Nanobody substitutions against an MPN domain-containing protein

The surface this nanobody covers centers on a helix that presents both hydrophobic side chains and glutamates, along with a neighboring strand and several loops. It belongs to an MPN domain-containing protein from unclassified Chloroflexota, and the sequence used may be just one domain of that protein. All structures here are computed, and the effect of each substitution is inferred from prediction rather than measured.

Target sequence: MGKLIIPIDIATKVLGYVKEKFPEESCGLLAGFDNKVTIEIPITNQLHSPIKYFMDPMELFKALEKIETLKLDLLGIFHSHPKGPPRPSETDIKEFLYPEVATIICYPESNNWKMKAFLIEHDCYTEMELVIG

Starting nanobody: QVQLVESGGGLVQAGGSLRLSCAASGSNTGITIMGWYRQAPGKQRELVATILRNGSTTYADSVKGRFTISRDNAKNTVYLQMNSLKPEDTAVYYCRHIQVPNRRVSPYWGQGTQVTVSS

Residues are numbered sequentially along each chain, not by an antibody scheme. In the starting model, target Phe61 on the helix is surrounded by binder Ile33, Tyr37, Leu47, Thr50, Arg96 and Ile98. Target Glu65 forms a hydrogen bond with binder Tyr37 and a salt bridge with binder Arg96. The binder's CDR2 lies against target Phe54, Pro57 and Leu97, while its CDR3 follows the helix to Glu68 and reaches the strand at Asp73 and Leu74. Each variant is built on and compared with the current lead, initially this starting design, and all substitutions are in the binder.

Changing threonine 58 to alanine in CDR2 is computed to be favorable. Threonine rests against target Pro57, whereas alanine meets both Pro57 and Met58. Contacts also appear between binder Tyr37 and target Glu65, binder Leu47 and target Lys62, and binder Leu52 and target Pro57. Removing a branched side chain may let this face of the nanobody settle closer to the helix. The variant becomes the current lead.

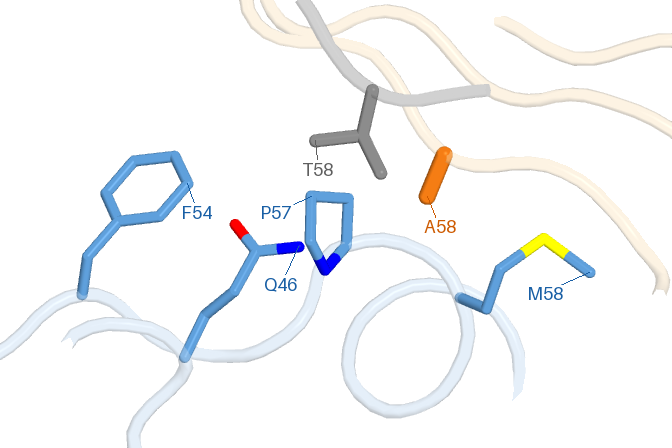
Threonine 58 to alanine, with the old side chain in gray, the new one in orange, and target Gln46, Phe54, Pro57 and Met58 in blue. Only one of the repeated predictions is pictured each time, with dashes for its possible hydrogen bonds; the text counts only contacts that most of the models share.

Leucine 52 to tryptophan, also in CDR2, gives a poorer predicted binder. Leucine lies against target Phe54 and Pro57. Tryptophan exchanges these for target Leu60, and binder Thr50 loses its contact with target Met58. The indole is probably too bulky to sit where leucine does, and Leu52 stays.

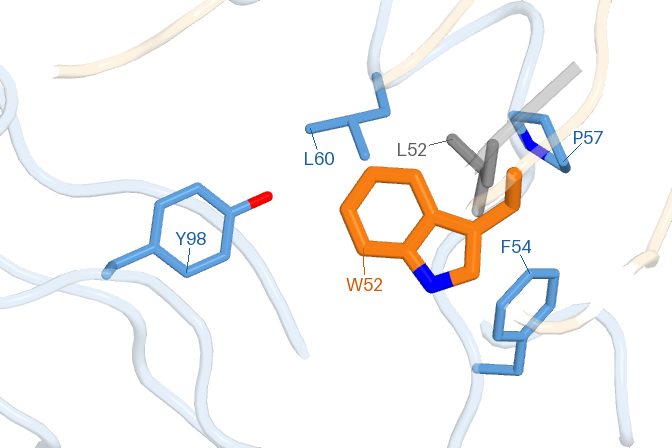
Leucine 52 to tryptophan, shown with target Phe54, Pro57, Leu60 and Tyr98.

A variant combining isoleucine 31 to valine in CDR1, tyrosine 59 to tryptophan in CDR2 and valine 100 to alanine in CDR3 is predicted to be severely damaging. Binder Ile31 touches target Leu97, Tyr98 and Pro99, and binder Val100 touches target Leu74 and Tyr98, but neither shortened replacement keeps a consistent contact. Position 59 only grazes target Met58 with either ring. Lost hydrophobic contact is a plausible cause, although this variant cannot apportion the effect among its substitutions. None is kept.

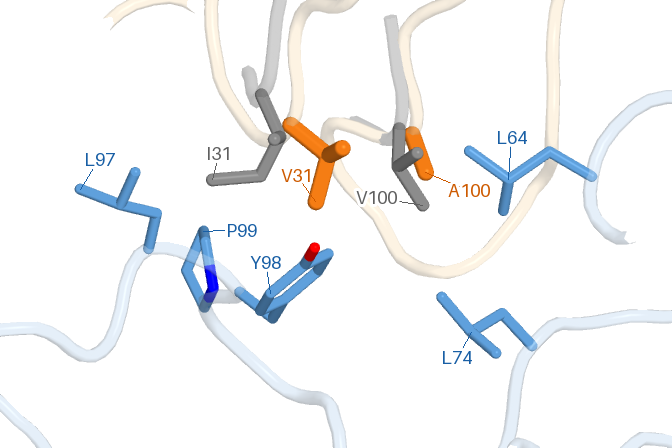
Valine 100 to alanine and isoleucine 31 to valine, with target Leu64, Leu74, Leu97, Tyr98 and Pro99.

Leucine 52 to phenylalanine is predicted to destabilize the complex. The ring retains target Pro57 but trades Phe54 for Leu60. Elsewhere, binder Ile31 parts from target Leu97, and binder Leu47 from target Lys62. Both aromatic replacements fare worse than leucine, which suggests that a smaller aliphatic side chain fits here with less disturbance to its neighbors. The current lead is unchanged.

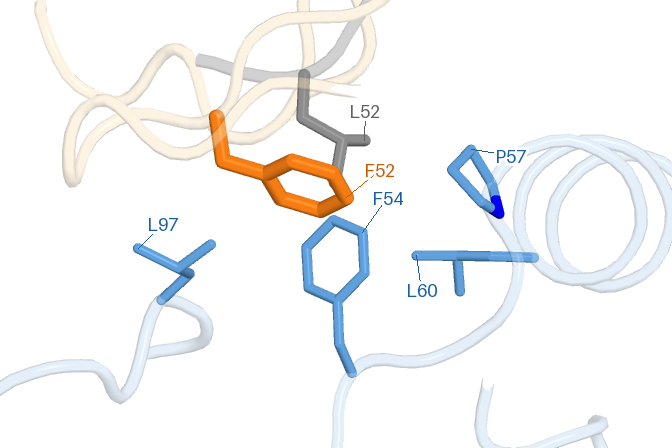
Leucine 52 to phenylalanine, beside target Phe54, Pro57, Leu60 and Leu97.

On its own, valine 100 to alanine is a predicted loss. Alanine's methyl group does not maintain valine's contacts with target Leu74 and Tyr98, and binder Ile31 also loses target Leu97. Valine seems to supply the reach needed between the target's strand and loop, so it is retained. The loss is smaller than in the combined variant, implying that the substitution at 31, at 59 or both added to the damage there.

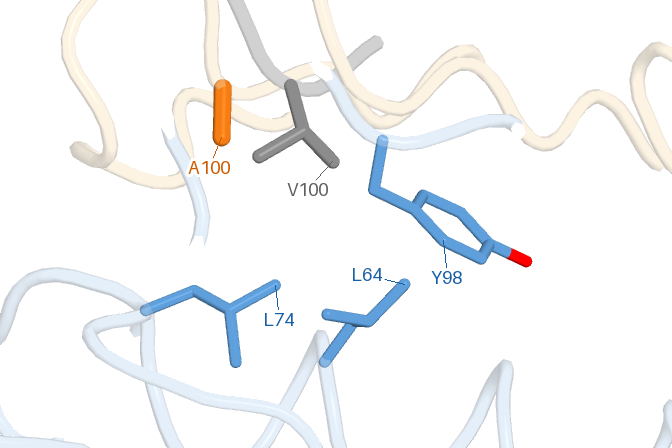
Valine 100 to alanine, with target Leu64, Leu74 and Tyr98.

Shortening isoleucine 98 to valine in CDR3 is computed to be unfavorable. Isoleucine spans target Phe61 and Leu64, about a helical turn apart, while valine reaches only Phe61. The two side chains share their branching and hydrophobic character, so the missing carbon and its contact with Leu64 are the likely explanation. Ile98 stays.

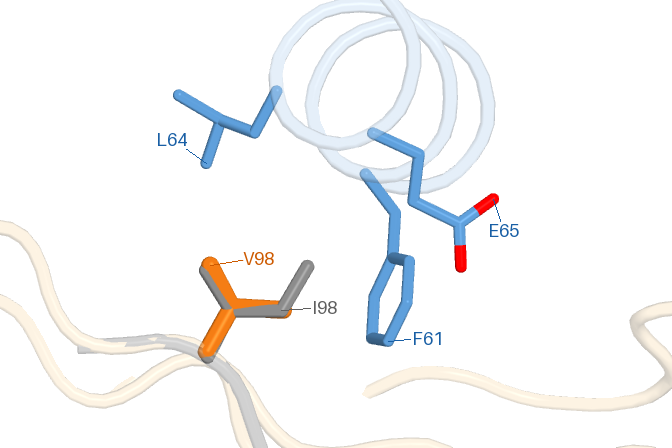
Isoleucine 98 to valine, facing target Phe61, Leu64 and Glu65.

Alanine 58 to valine brings a large predicted loss. Valine still touches target Pro57 and Met58, so the differences lie farther away. Binder Ile31, Ile33 and Tyr37 lose their packing against target Leu97, Leu60 and Glu65, respectively, while binder Thr32 gains target Tyr98. Valine resembles the original threonine in shape, and both fare worse than alanine. This points to branched bulk, more than polarity, as the difficulty at this position. The current lead keeps Ala58.

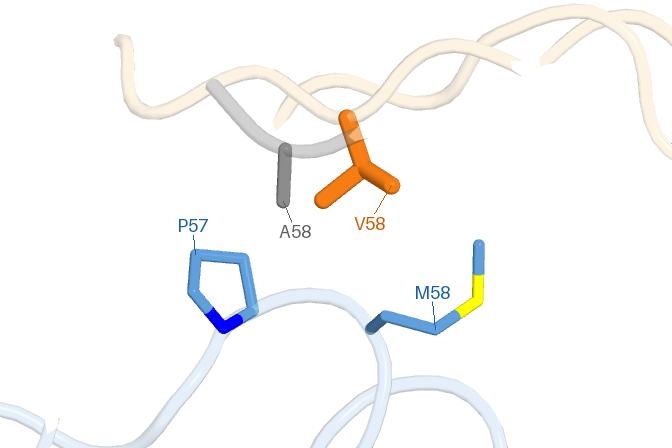
Alanine 58 to valine, next to target Pro57 and Met58.

Isoleucine 98 to alanine is predicted to destabilize the complex greatly. Alanine only brushes target Phe61 and Leu64, both of which isoleucine covers, and binder Tyr37 no longer lies against target Glu65. The predicted penalty grows from valine to alanine, consistent with a hydrophobic space that needs filling. The substitution is dropped.

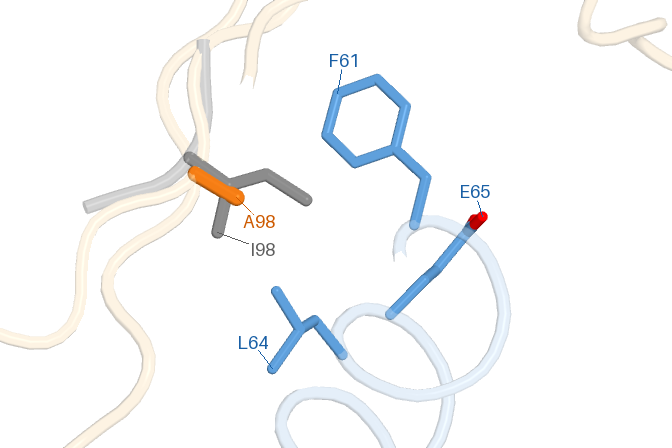
Isoleucine 98 to alanine, with target Phe61, Leu64 and Glu65.

With isoleucine 98 to arginine, the nanobody is a poorer predicted binder. Arginine preserves the contacts with target Phe61 and Leu64, lies against Glu65, and forms salt bridges to Glu65 and Glu68. However, binder Tyr37 and Arg96 both lose their packing against Glu65. Binder Ile31 also loses target Leu97, while binder Ile33 gains target Pro57. The new arginine may compete for a glutamate that already has partners, and partly burying its charge may cost more than the salt bridges return. Isoleucine remains.

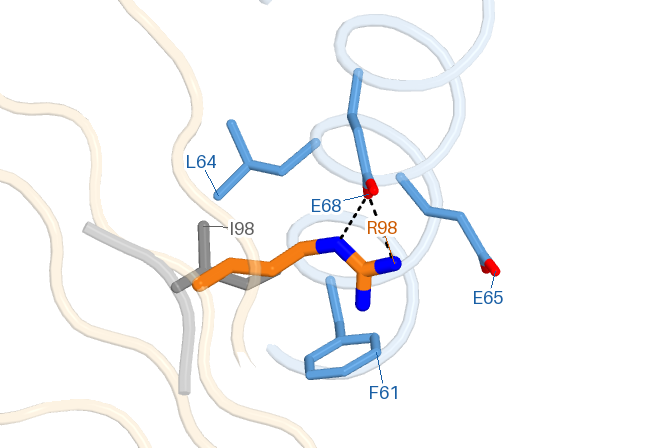
Isoleucine 98 to arginine, shown with target Phe61, Leu64, Glu65 and Glu68.

Together, isoleucine 31 to arginine in CDR1 and arginine 96 to isoleucine and arginine 103 to tryptophan in CDR3 are computed to be highly unfavorable. Position 31 gives up target Leu97 and Tyr98 and scarcely reaches Pro99. Position 96 keeps target Phe61 but loses Glu65, including the salt bridge. Trp103 keeps the backbone hydrogen bond to target Leu74 and lies against Leu74 and Val101, but lacks arginine's hydrogen bond to Asn35 and contact with Glu100. Any of these losses could contribute, and their effects cannot be separated. The current lead stands.

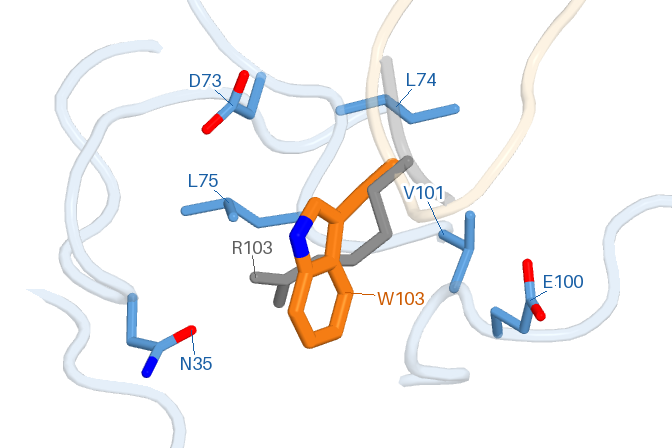
Arginine 103 to tryptophan, among target Asn35, Asp73, Leu74, Leu75, Glu100 and Val101.

Serine 56 to histidine in CDR2 is predicted to be tolerated, with essentially no change. Both residues touch target Phe54, and binder Val100 loses its contact with target Tyr98 at no evident net cost. There appears to be room for a ring here, but it finds no new partner, and serine is kept.

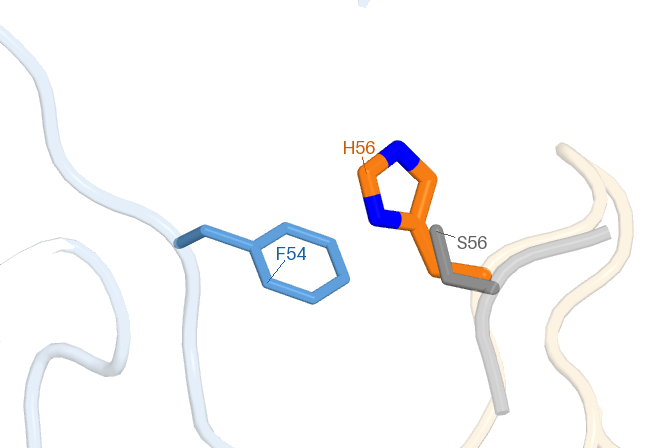
Serine 56 to histidine, beside target Phe54.

Proline 107 to alanine, near the end of CDR3, is predicted to be advantageous. Either residue contacts target Glu68, but the rest of the loop adjusts. Binder Asn102 gains target Glu100, and binder Arg103 exchanges target Val101 for Leu75. Meanwhile, binder Val100 loses target Leu74 and, in CDR1, Ile31 loses target Leu97. These mixed changes do not clearly explain the gain, though releasing proline's backbone constraint may let CDR3 sit more comfortably. This variant, carrying Ala58 and Ala107, becomes the current lead.

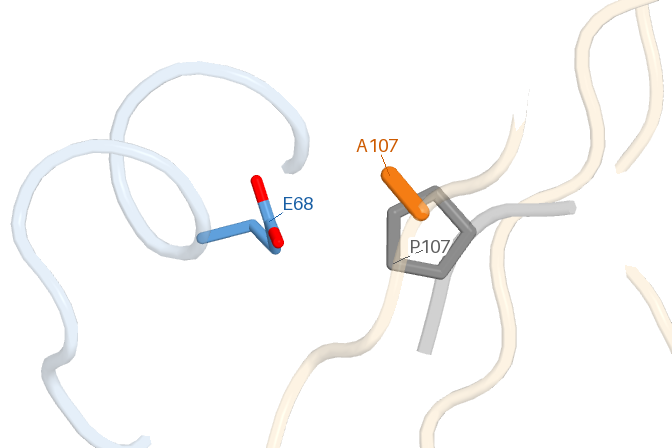
Proline 107 to alanine, next to target Glu68.

Arginine 103 to lysine is computed to be roughly neutral. Lysine preserves the hydrogen bond to target Asn35 and the backbone pairing with Leu74, while resting against Asp73 in place of Leu75 and Glu100. Binder Ile31 gains target Leu97 and Tyr98, and binder Ile33 gains target Leu64. Either long, positively charged side chain seems to suit this acidic neighborhood. Arg103 stays.

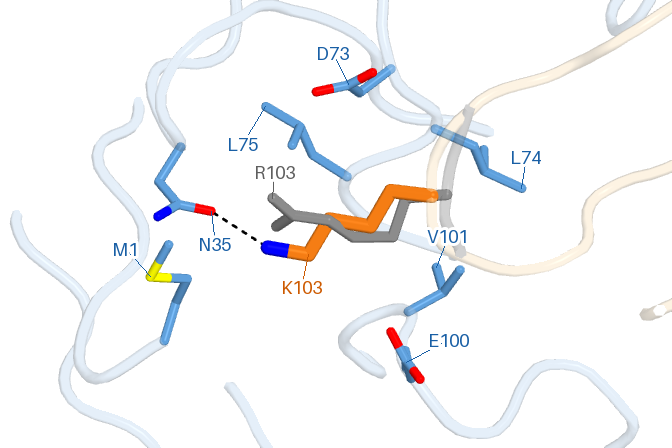
Arginine 103 to lysine, with target residues including Asn35, Asp73, Leu74, Leu75 and Glu100.

Alanine 107 to arginine makes a much poorer predicted binder. Alanine touches only target Glu68, whereas arginine lies against both Glu65 and Glu68, forms salt bridges with them and hydrogen bonds to Thr69. Binder Val100 and Arg103 also regain target Leu74 and Val101, respectively. The added contacts do not account for the result. Possible costs include confining a long side chain and placing another positive charge near binder Arg96. Ala107 is retained.

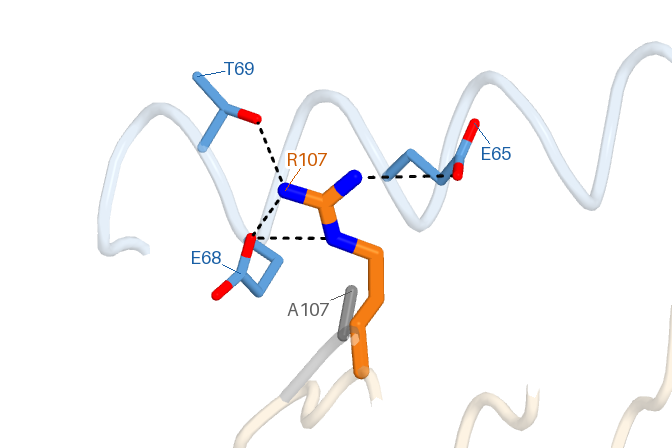
Alanine 107 to arginine, facing target Glu65, Glu68 and Thr69.

The combination of methionine 34 to leucine in CDR1, tyrosine 59 to isoleucine in CDR2 and asparagine 102 to glycine in CDR3 is predicted to stabilize the complex. Before and after, position 34 has only marginal contact with target Phe61, as does position 59 with target Met58. Binder Asn102 rests against target Glu100, while glycine merely skims Glu100 and Val101. Direct contacts offer no explanation. Altered packing within the nanobody or an easier turn at glycine might help, but no single substitution can be credited. All three are carried forward.

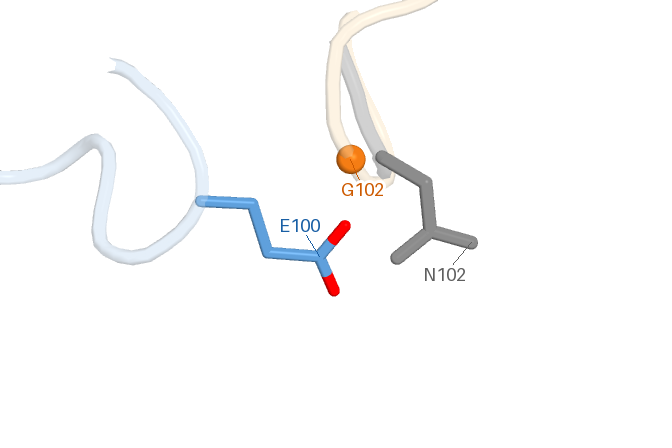
Asparagine 102 to glycine, beside target Glu100.

The best design overall therefore carries methionine 34 to leucine, threonine 58 to alanine, tyrosine 59 to isoleucine, asparagine 102 to glycine and proline 107 to alanine. It is a far better predicted binder than the starting nanobody, and its interface is modelled with confidence.

Final nanobody: QVQLVESGGGLVQAGGSLRLSCAASGSNTGITILGWYRQAPGKQRELVATILRNGSTAIADSVKGRFTISRDNAKNTVYLQMNSLKPEDTAVYYCRHIQVPGRRVSAYWGQGTQVTVSS

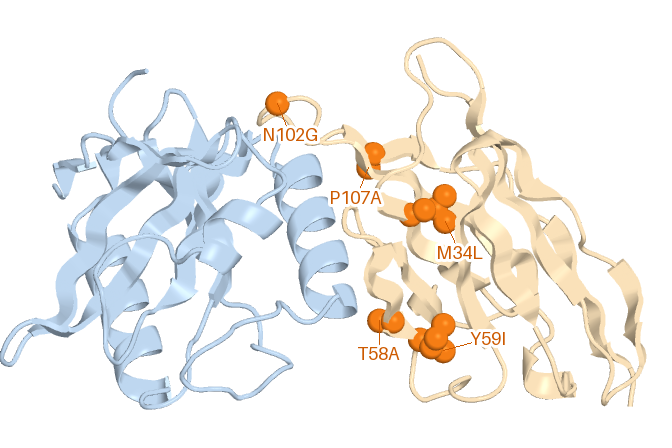
The whole final complex, with the target in pale blue, the binder in pale orange and the side chains that differ from the start as orange spheres.

Against this target, the predictions favor closely fitted hydrophobic cover over Phe61 and Leu64. Binder position 98 gives the clearest evidence, with isoleucine preferred to shorter side chains and to arginine. Valine is preferred to alanine at 100, near target Tyr98. Leucine is preferred to aromatic rings at 52, probably for its shape more than for any one contact, since in the final model it too lies against target Pro57 and Leu60. Binder Ile33, Tyr37, Leu47, Thr50 and Val105 complete the cover of the helix, although no variant tests them.

The modelled polar anchors are binder Tyr37 and Arg96 with target Glu65, binder Arg104 with target Asp73, and binder position 103, where arginine or lysine serves, with target Asn35 and the Leu74 backbone. Their individual contributions are not isolated. Alanine is favored at binder positions 58 and 107, toward opposite ends of the helix, and Leu34, Ile59 and Gly102 are favored as a set. The predictions argue against branched side chains at 58, aromatic bulk at 52, shortening 98 or 100, and adding arginine at 98 or 107, even where it forms new salt bridges with the target's glutamates.